Binder replacements against a CAP domain-containing protein

The target is a CAP domain-containing protein from Streptomycetaceae.

Target sequence: MSRRRFLEDCVVRLVNQERETAGLAALPTEERLRQSSRTHSEAMAVRDFFAHLDPDGTSPADRMRVAGHPFPGAENMAVHLPNALEVVRAWMASPGHRVNILGPDFRAIGAGLFRERGDRLGWWTQNFGYV

Starting minibinder sequence: MRAREVLDRLRYLTRVLGKFISEMEGGNPFDPETKIMIVDNEVEDDEEVLKRFERRARRLGADDRELRREFERYLRRFRRDFRRLKRLQRRLRR

Co-folded model of the target and the binder:
């Protein structure tokens, strides 16, 4: 397993621990949501922006549909964080991000990490889907 | 990257490493196998961080005396915490 994939899986495990504490079902990783999350993390790093919308107006739902996921949900993102614990901690400390992690109607999740070669700090995206 | 920015990066990563160790030693909900994997990964990442900053410290000039002193102070803290992380890794593996 690559370190990229391992760190992405750690984000999902940490999210599911938060969901369990809140009495919610764990979300399985859905690989198309991993792909849409990876796409956005890389786009933000390479094109030097930090927003849900790409500079050309592409939305999180657009990215999830392009990856093949049929029922897009929500997105959280973070930048310049070095590991999965910091990322999930930051999202849980933020009401807008926490509400997505604890969304009772989501059925799937994917996390995507991008790190430039030699950089400890990463770009992190998580996408949630209804199926 | 400018020397002040490198120092700020080191200060930040030192703080993060300390929080990581506290999280792994505290009441986190990870099962033992997951904890071992997470700690192993962090050791690899932070070993590279330490190597990079040790190389950078050797390149700080005499004219940056105060900056070099601050850098060396935080590098000592990072080394100390990295040794703590390595002890945690060994403890988790028995």
């Amino acid at each position: 397993m690559s370190r990229r994939r391992f760190l992405e899986d750690c984000v999902v495990r940490l999210v599911n621990q938060e969901r369990e504490t809140a009495g919610l079902a764990a979300l399985p990783t859905e690989e198309r949501l991993r792909q849409s999350s990876r796409t956005h993390s890389e786009a933000m790093a390479v094109r030097d922006f930090f927003a849900h919308l790409d500079p050309d107006g592409t939305s999180p739902a657009d990215r999830m549909r392009v990856a093949g996921h049929p029922f897009p949900g929500a997105e959280n993102m973070a930048v310049h964080l070095p590991n999965a614990l910091e990322v999930v901690r930051a999202w849980m400390a933020s009401p807008g991000h926490r509400v997505n992690i604890l969304g009772p109607d989501f059925r799937a999740i994917g996390a995507g990490l991008f790190r430039e070669r030699g950089d400890r700090l990463g770009w992190w995206t998580q996408n949630f889907g209804y199926v | 990257m400018r020397a002040r920015e490198v120092l700020d990066r080191l200060r930040y990563l030192t703080r993060v490493l300390g929080k990581f160790i506290s999280e792994m030693e505290g009441g986190n909900p990870f099962d033992p196998e997951t904890k071992i994997m997470i700690v192993d990964n962090e050791v690899e990442d932070d070993e590279e961080v330490l190597k990079r900053f040790e190389r950078r410290a050797r390149r700080l000039g005499a004219d940056d005396r105060e900056l070099r002193r601050e850098f060396e102070r935080y590098l000592r803290r990072f080394r100390r915490d990295f040794r703590r992380l390595k002890r945690l890794q060994r403890r988790l593996r028995r």

Every structure and binding outcome described here is a computational prediction, not a measurement.

The first mutant, Y12D in the binder's first helix, is predicted to bind worse than the starting design. The tyrosine rests against the target's P82 and L121, a nonpolar surface that a short, charged aspartate probably covers poorly. The mutant has no reliably modelled position on the target, and the starting design remains the running best.

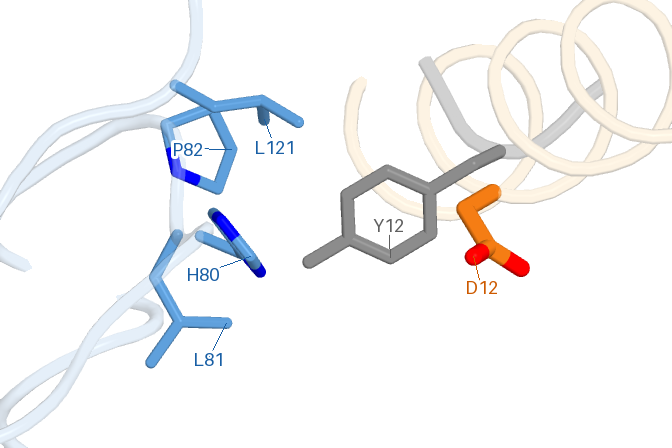
Y12D beside the target's P82 and L121, with the old side chain in gray, the new one in orange and target residues in blue. Dashes in these pictures mark polar contacts in a single prediction; the description keeps to bonds found in a majority of the models.

Combining Y12P with E42I, in the second helix, gives a predicted loss. Proline removes the same aromatic ring and tends to disrupt a helix, while isoleucine cannot keep the salt bridge from E42 to the target's R120. The modelled complex is uncertain, and either replacement could be responsible.

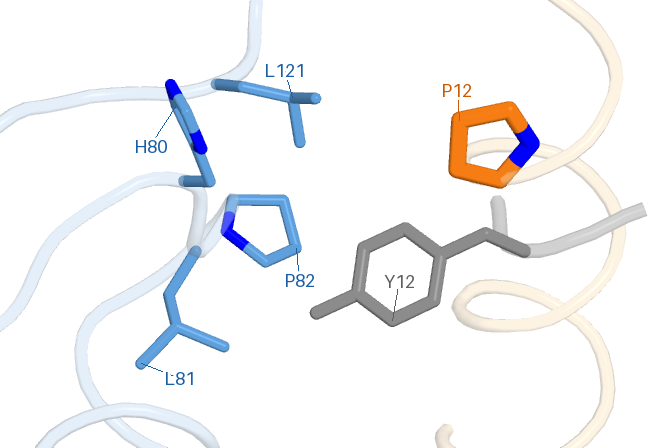
Y12P near the target's L81, P82 and L121.

D45F with R52N, both in the second helix, is predicted to bind worse. D45 forms salt bridges with the target's R3 and R115 and lies against its R120, whereas R52 only grazes the target's G118. Losing a carboxylate among arginines is a plausible cause, but the replacements are not separated and no dependable binding geometry emerges.

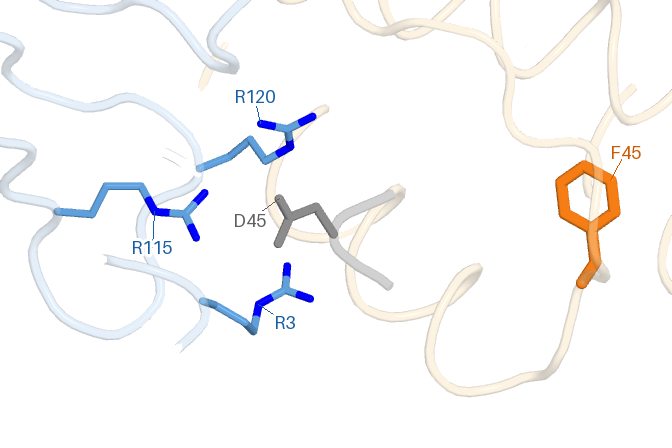
D45F with the target's R3, R115 and R120, the mutant overlaid on the earlier design's pose.

The triple mutant V16Y, K19L and P29D brings a predicted loss. In the first helix, V16 nestles against the target's P82 and E86, and K19 pairs with that same glutamate. In the following loop, P29 touches the target's Q17. The mutant adds bulk, removes a salt bridge and introduces a loop charge all at once, and its placement is too uncertain to tell which matters.

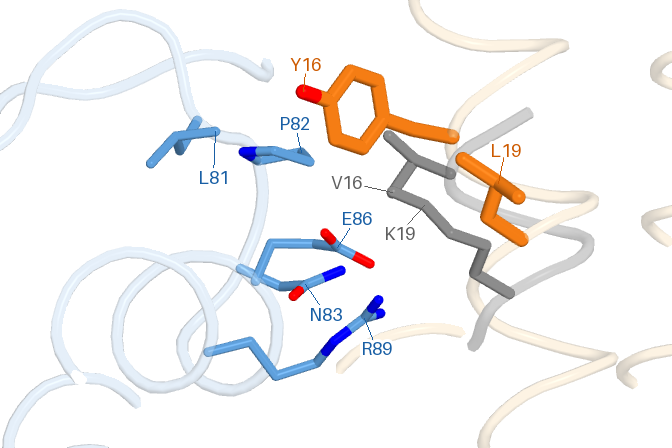
V16Y and K19L near the target's P82, E86 and R89.

L13H, in the first helix, is predicted to bind worse. The leucine lies against the target's R120, whose side chain offers a hydrocarbon stem as well as a charged tip. A more polar, rigid histidine may fit there less well, although the model cannot settle on an arrangement that would show this.

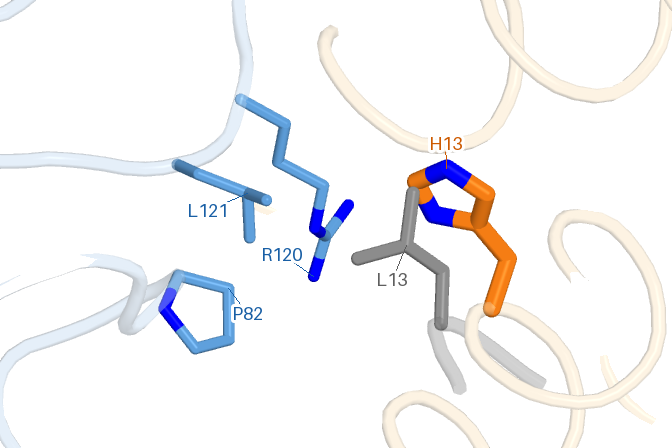
L13H among the target's P82, R120 and L121.

D46G leaves predicted binding about the same. This second-helix position gives up a salt bridge with the target's R120, and the binder's N41 loses contact with the target's F6. Since the binder's E42 and D45 also meet R120 in the starting design, D46 may be partly redundant. The replacement is not kept.

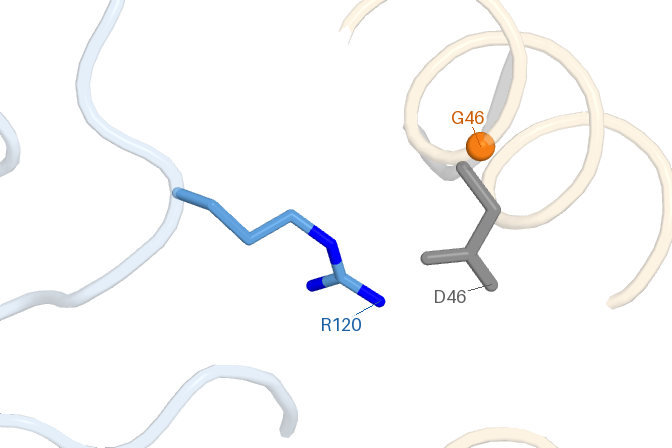
D46G next to the target's R120.

F30L together with D46S also makes little predicted difference. In the loop, leucine keeps the phenylalanine's contact with the target's L14 but not with its Q17, and serine merely brushes the target's R120. The binder's E33 gains a salt bridge with the target's R13, while its E23 leaves the target's L85. These shifts may offset one another, and the starting design stays the running best.

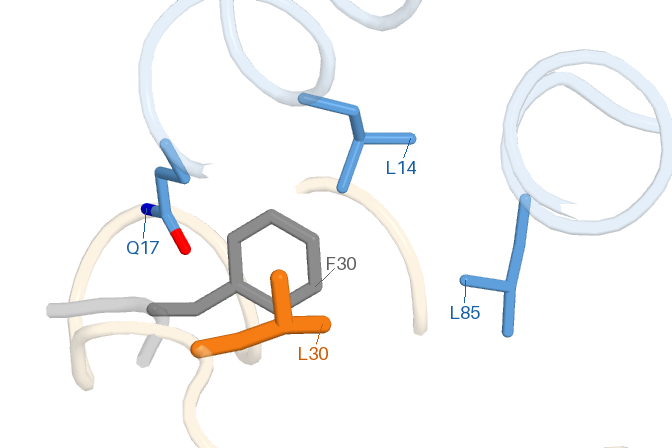
F30L beside the target's L14, Q17 and L85.

A mutant carrying M24I, E42Y and R52E is predicted to bind worse. It changes the first-helix methionine that touches the target's L85, removes the E42 salt bridge to the target's R120, and reverses a charge near the target's G118. This is another loss involving E42, but with companion replacements and no trustworthy model of the complex, the cause stays open.

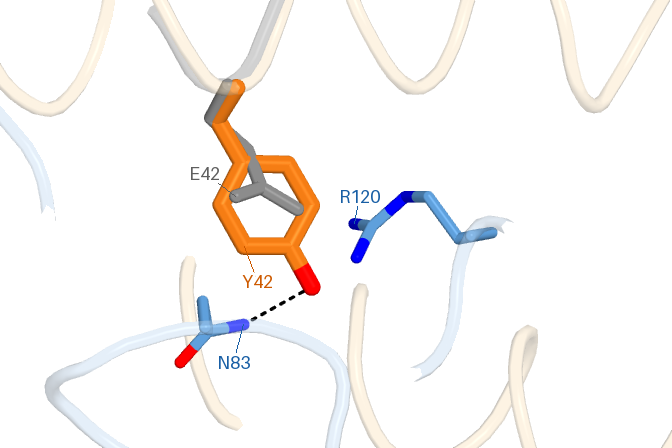
E42Y near the target's N83 and R120.

V49T, in the second helix, gives a large predicted gain. Valine simply leans on the target's R120, whereas threonine, nearly the same shape, forms a hydrogen bond with it. A hydroxyl placed beside the arginine without added bulk is a likely source of the gain. Further away, the backbone at the binder's P29 and D31 gains hydrogen bonds to the target's Q17, although D31 also nears the like-charged target residue E20 and some first-helix contacts loosen. This mutant becomes the running best.

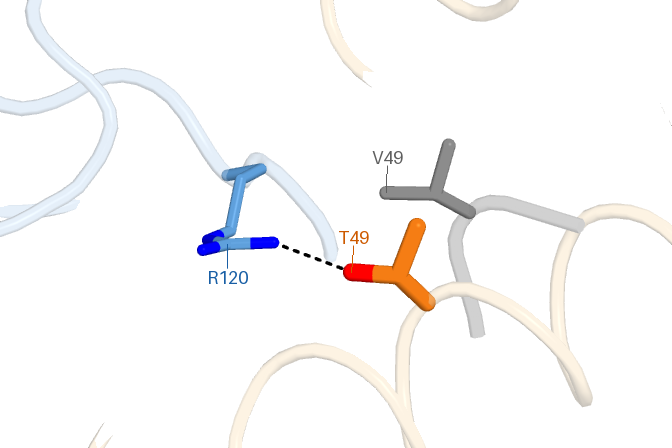
V49T beside the target's R120.

On this new background, N41L is predicted to bind worse. The second-helix asparagine touches the target's F6 and L7, while leucine touches its R3 and F6. A nonpolar side chain would seem to suit this patch, but the loop's backbone hydrogen bonds to the target's Q17 disappear, as does the contact between the binder's Y12 and the target's L121. The cost may lie in how the whole binder sits.

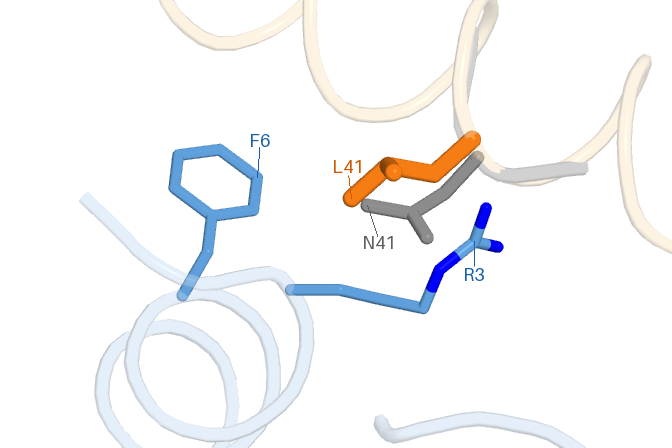
N41L with the target's R3 and F6, the old binder overlaid on the new pose.

R9Y with D31N produces a predicted loss. In the first helix, tyrosine trades the arginine's salt bridge with the target's D119 for hydrogen bonds to D119 and the backbone of the target's R120, while still touching the target's L121. In the loop, asparagine keeps the backbone bond to the target's Q17 and relieves the repulsion with its E20, but gives up a salt bridge to its R13. Neutral contacts may not make up for the lost charge pairs, though neither replacement can be singled out.

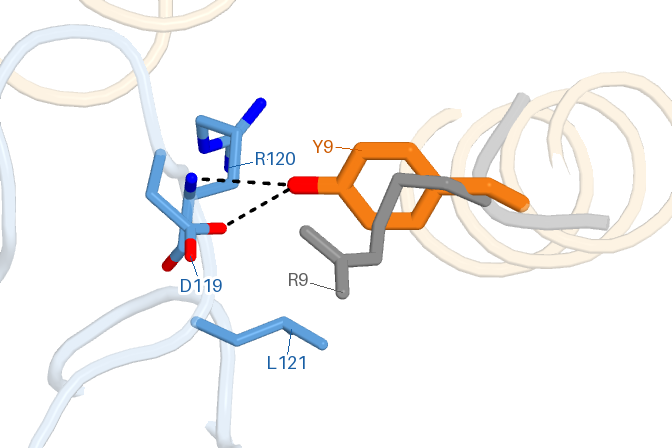
R9Y against the target's D119, R120 and L121.

For D45W, the predicted loss is large. In the running best, the aspartate forms salt bridges with the target's R115 and R120. Tryptophan removes the negative charge and needs far more room, and the model no longer places the binder with any assurance. Together with the earlier mutant containing D45F, this suggests that the arginine cluster prefers a small acid to an aromatic ring.

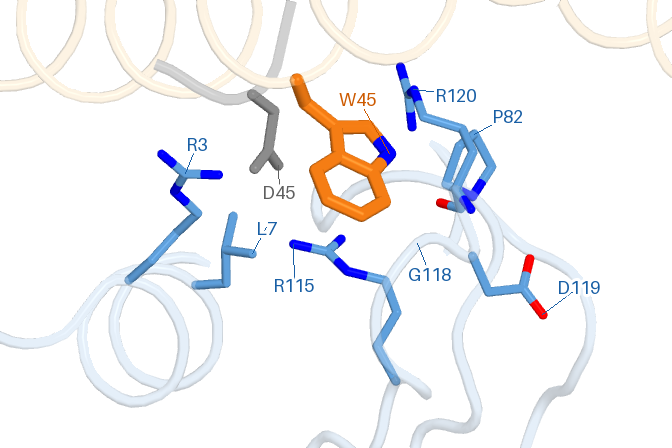
D45W among the target's R3, R115 and R120.

P29Y, N41M and E44F together are predicted to bind far worse. P29 makes a backbone hydrogen bond to the target's Q17, and N41 touches the target's F6 and L7. E44, in the second helix, pairs with the target's R3 and also touches F6. Added bulk or the missing acid could be at fault, but the predicted complex is too ill-defined to decide.

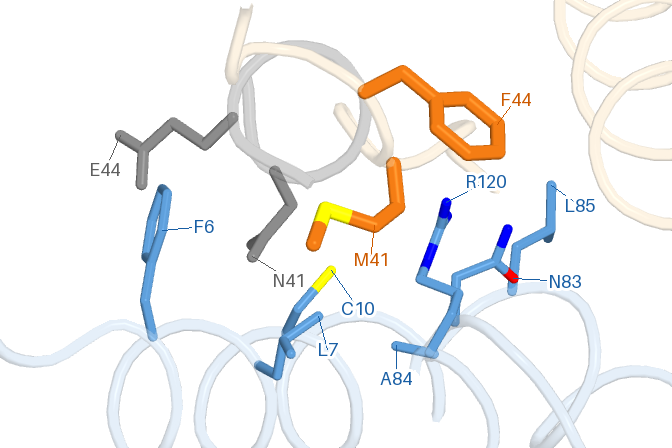
N41M and E44F near the target's F6, L7 and C10, the mutant overlaid on the earlier design's pose.

R9H is predicted to bind worse. Histidine, shorter than arginine and mostly uncharged, loses the salt bridge to the target's D119 and only skims its L121. The binder's D31 and T34 also lose contacts with the target's Q17. This single replacement supports the inference from the mutant containing R9Y that the position benefits from a long, positive side chain.

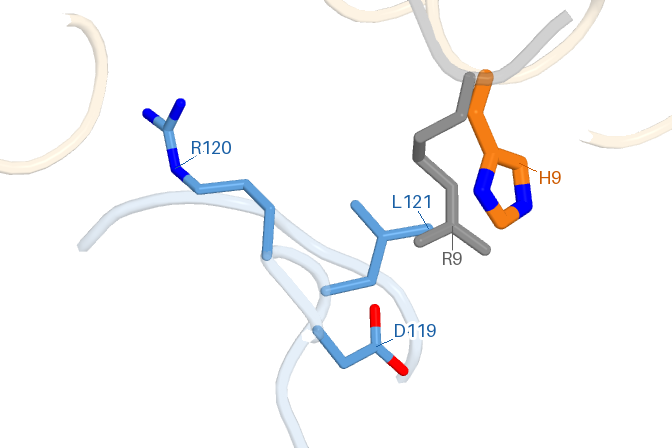
R9H near the target's D119, R120 and L121.

Pairing F30L with N41L yields a predicted gain. L30 keeps contact with the target's L14 and Q17 but lets go of its L85, and L41 now spans the target's R3, F6 and L7. The binder's E48 gains a salt bridge to R3, while its D31 and T34 lose hydrogen bonds to Q17. N41L alone was a predicted loss on the same background, so its effect depends on the loop residue. Perhaps the smaller side chain at position 30 lets the second helix settle differently. Both replacements enter the running best.

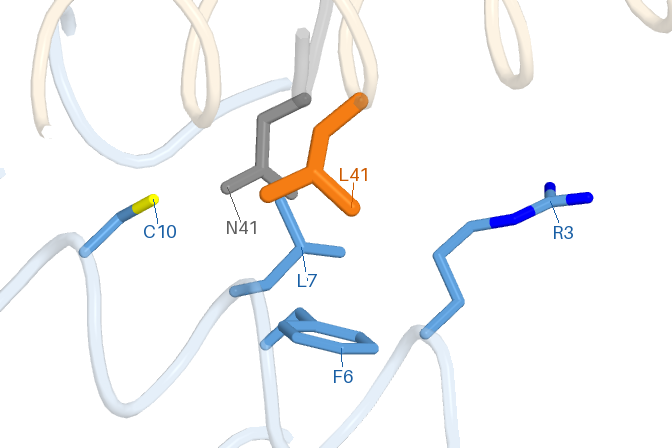
N41L against the target's R3, F6, L7 and C10.

The combination of Y12K, I38L and E48D brings a large predicted loss. Lysine replaces the ring on the target's P82 and L121, leucine reshapes the second-helix contact with the target's C10 and L14, and aspartate shortens the acid that reaches the target's R3. No convincing docked arrangement remains. The earlier losses involving Y12 make Y12K a suspect, without clearing the others.

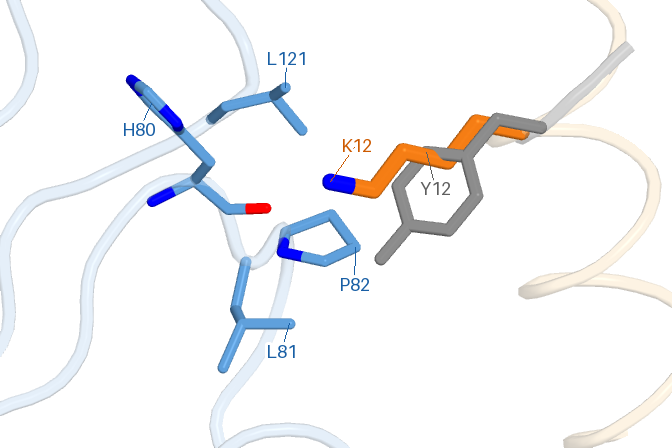
Y12K near the target's P82 and L121, the mutant overlaid on the earlier design's pose.

A mutant with P29G, I38L and E70R is predicted to bind better. Glycine loses the proline's backbone hydrogen bond to the target's Q17, but the binder's D31 gains a hydrogen bond there. L38 touches the target's C10 and L14 just as isoleucine did, and position 70, in the third helix, has no lasting target contact before or after. These contacts do not clearly explain the gain, though I38L is evidently tolerated in this setting. All three replacements are carried into the running best.

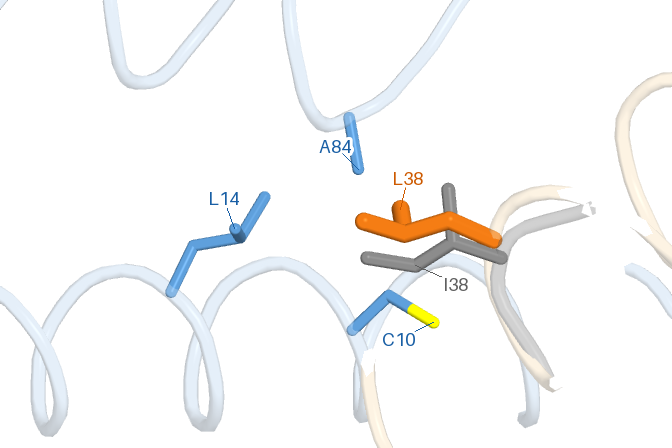
I38L beside the target's C10, L14 and A84.

E42K is predicted to bind far worse. The glutamate forms a hydrogen bond with the target's N83 and a salt bridge with its R120. Lysine makes neither, retaining only a faint contact with N83, and the binder's E48 also loses its salt bridge to the target's R3. Placing a positive charge near R120 probably adds repulsion. The need for an acid here would also fit the losses in the mutants containing E42I and E42Y.

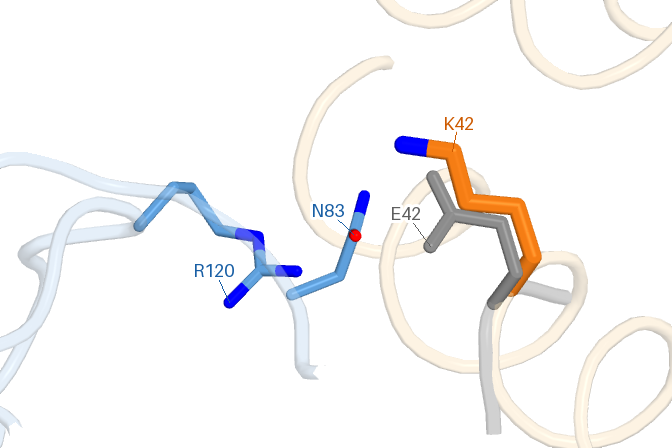
E42K near the target's N83 and R120.

With R52Y, predicted binding is essentially unchanged. The arginine touches the target's G118 and donates a hydrogen bond to its backbone, while tyrosine makes no persistent contact. In the loop, the hydrogen bond to the target's Q17 passes from the binder's D31 to the backbone of G29. The contact at position 52 appears dispensable, and the replacement is not kept.

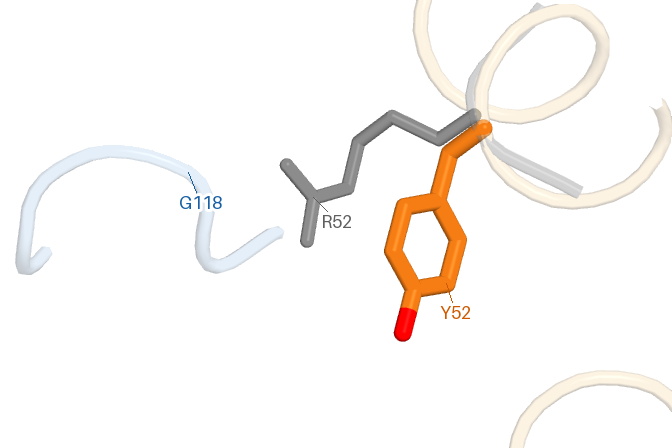
R52Y near the target's G118.

The overall best design carries P29G, F30L, I38L, N41L, V49T and E70R. It is predicted to bind far better than the starting design, with a confidently modelled interface.

Final sequence: MRAREVLDRLRYLTRVLGKFISEMEGGNGLDPETKIMLVDLEVEDDEETLKRFERRARRLGADDRELRRRFERYLRRFRRDFRRLKRLQRRLRR

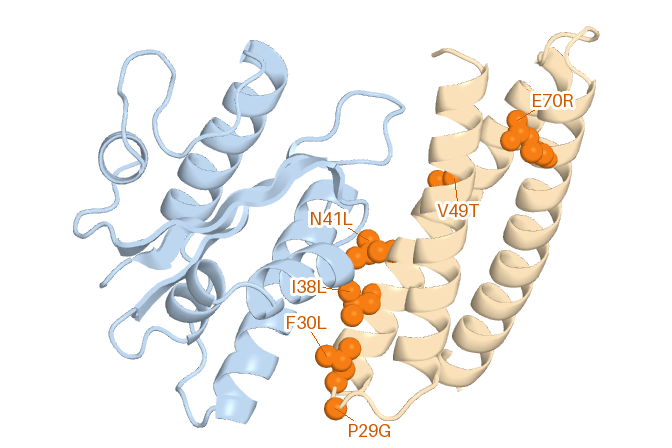
The final complex, with the target in pale blue, the binder in pale orange and the side chains that differ from the start as orange spheres.

The predictions favor a binder whose second helix presents acids and a small hydrogen-bonding side chain to the target's arginines. E42 pairs with the target's R120, D45 with its R3, R115 and R120, and T49 offers a hydroxyl to R120. These positions have the strongest support from single replacements. The binder's E44 and E48 add salt bridges to R3, though neither is tested alone, while D46 and R52 appear more forgiving.

Along the first helix, the predictions favor a long, positive R9 for the target's D119, an aromatic Y12 over its P82 and L121, and a nonpolar L13 against its P82 and R120. In the loop and second helix, leucines at positions 30, 38 and 41 cover the target's largely nonpolar stretch of F6, L7, C10 and L14. Their support comes from combinations, and L41 is favored only alongside L30.

The changes to avoid, by these predictions, are a positive charge at binder position 42, a bulky aromatic at 45, an acid in place of Y12, and histidine in place of R9 or L13.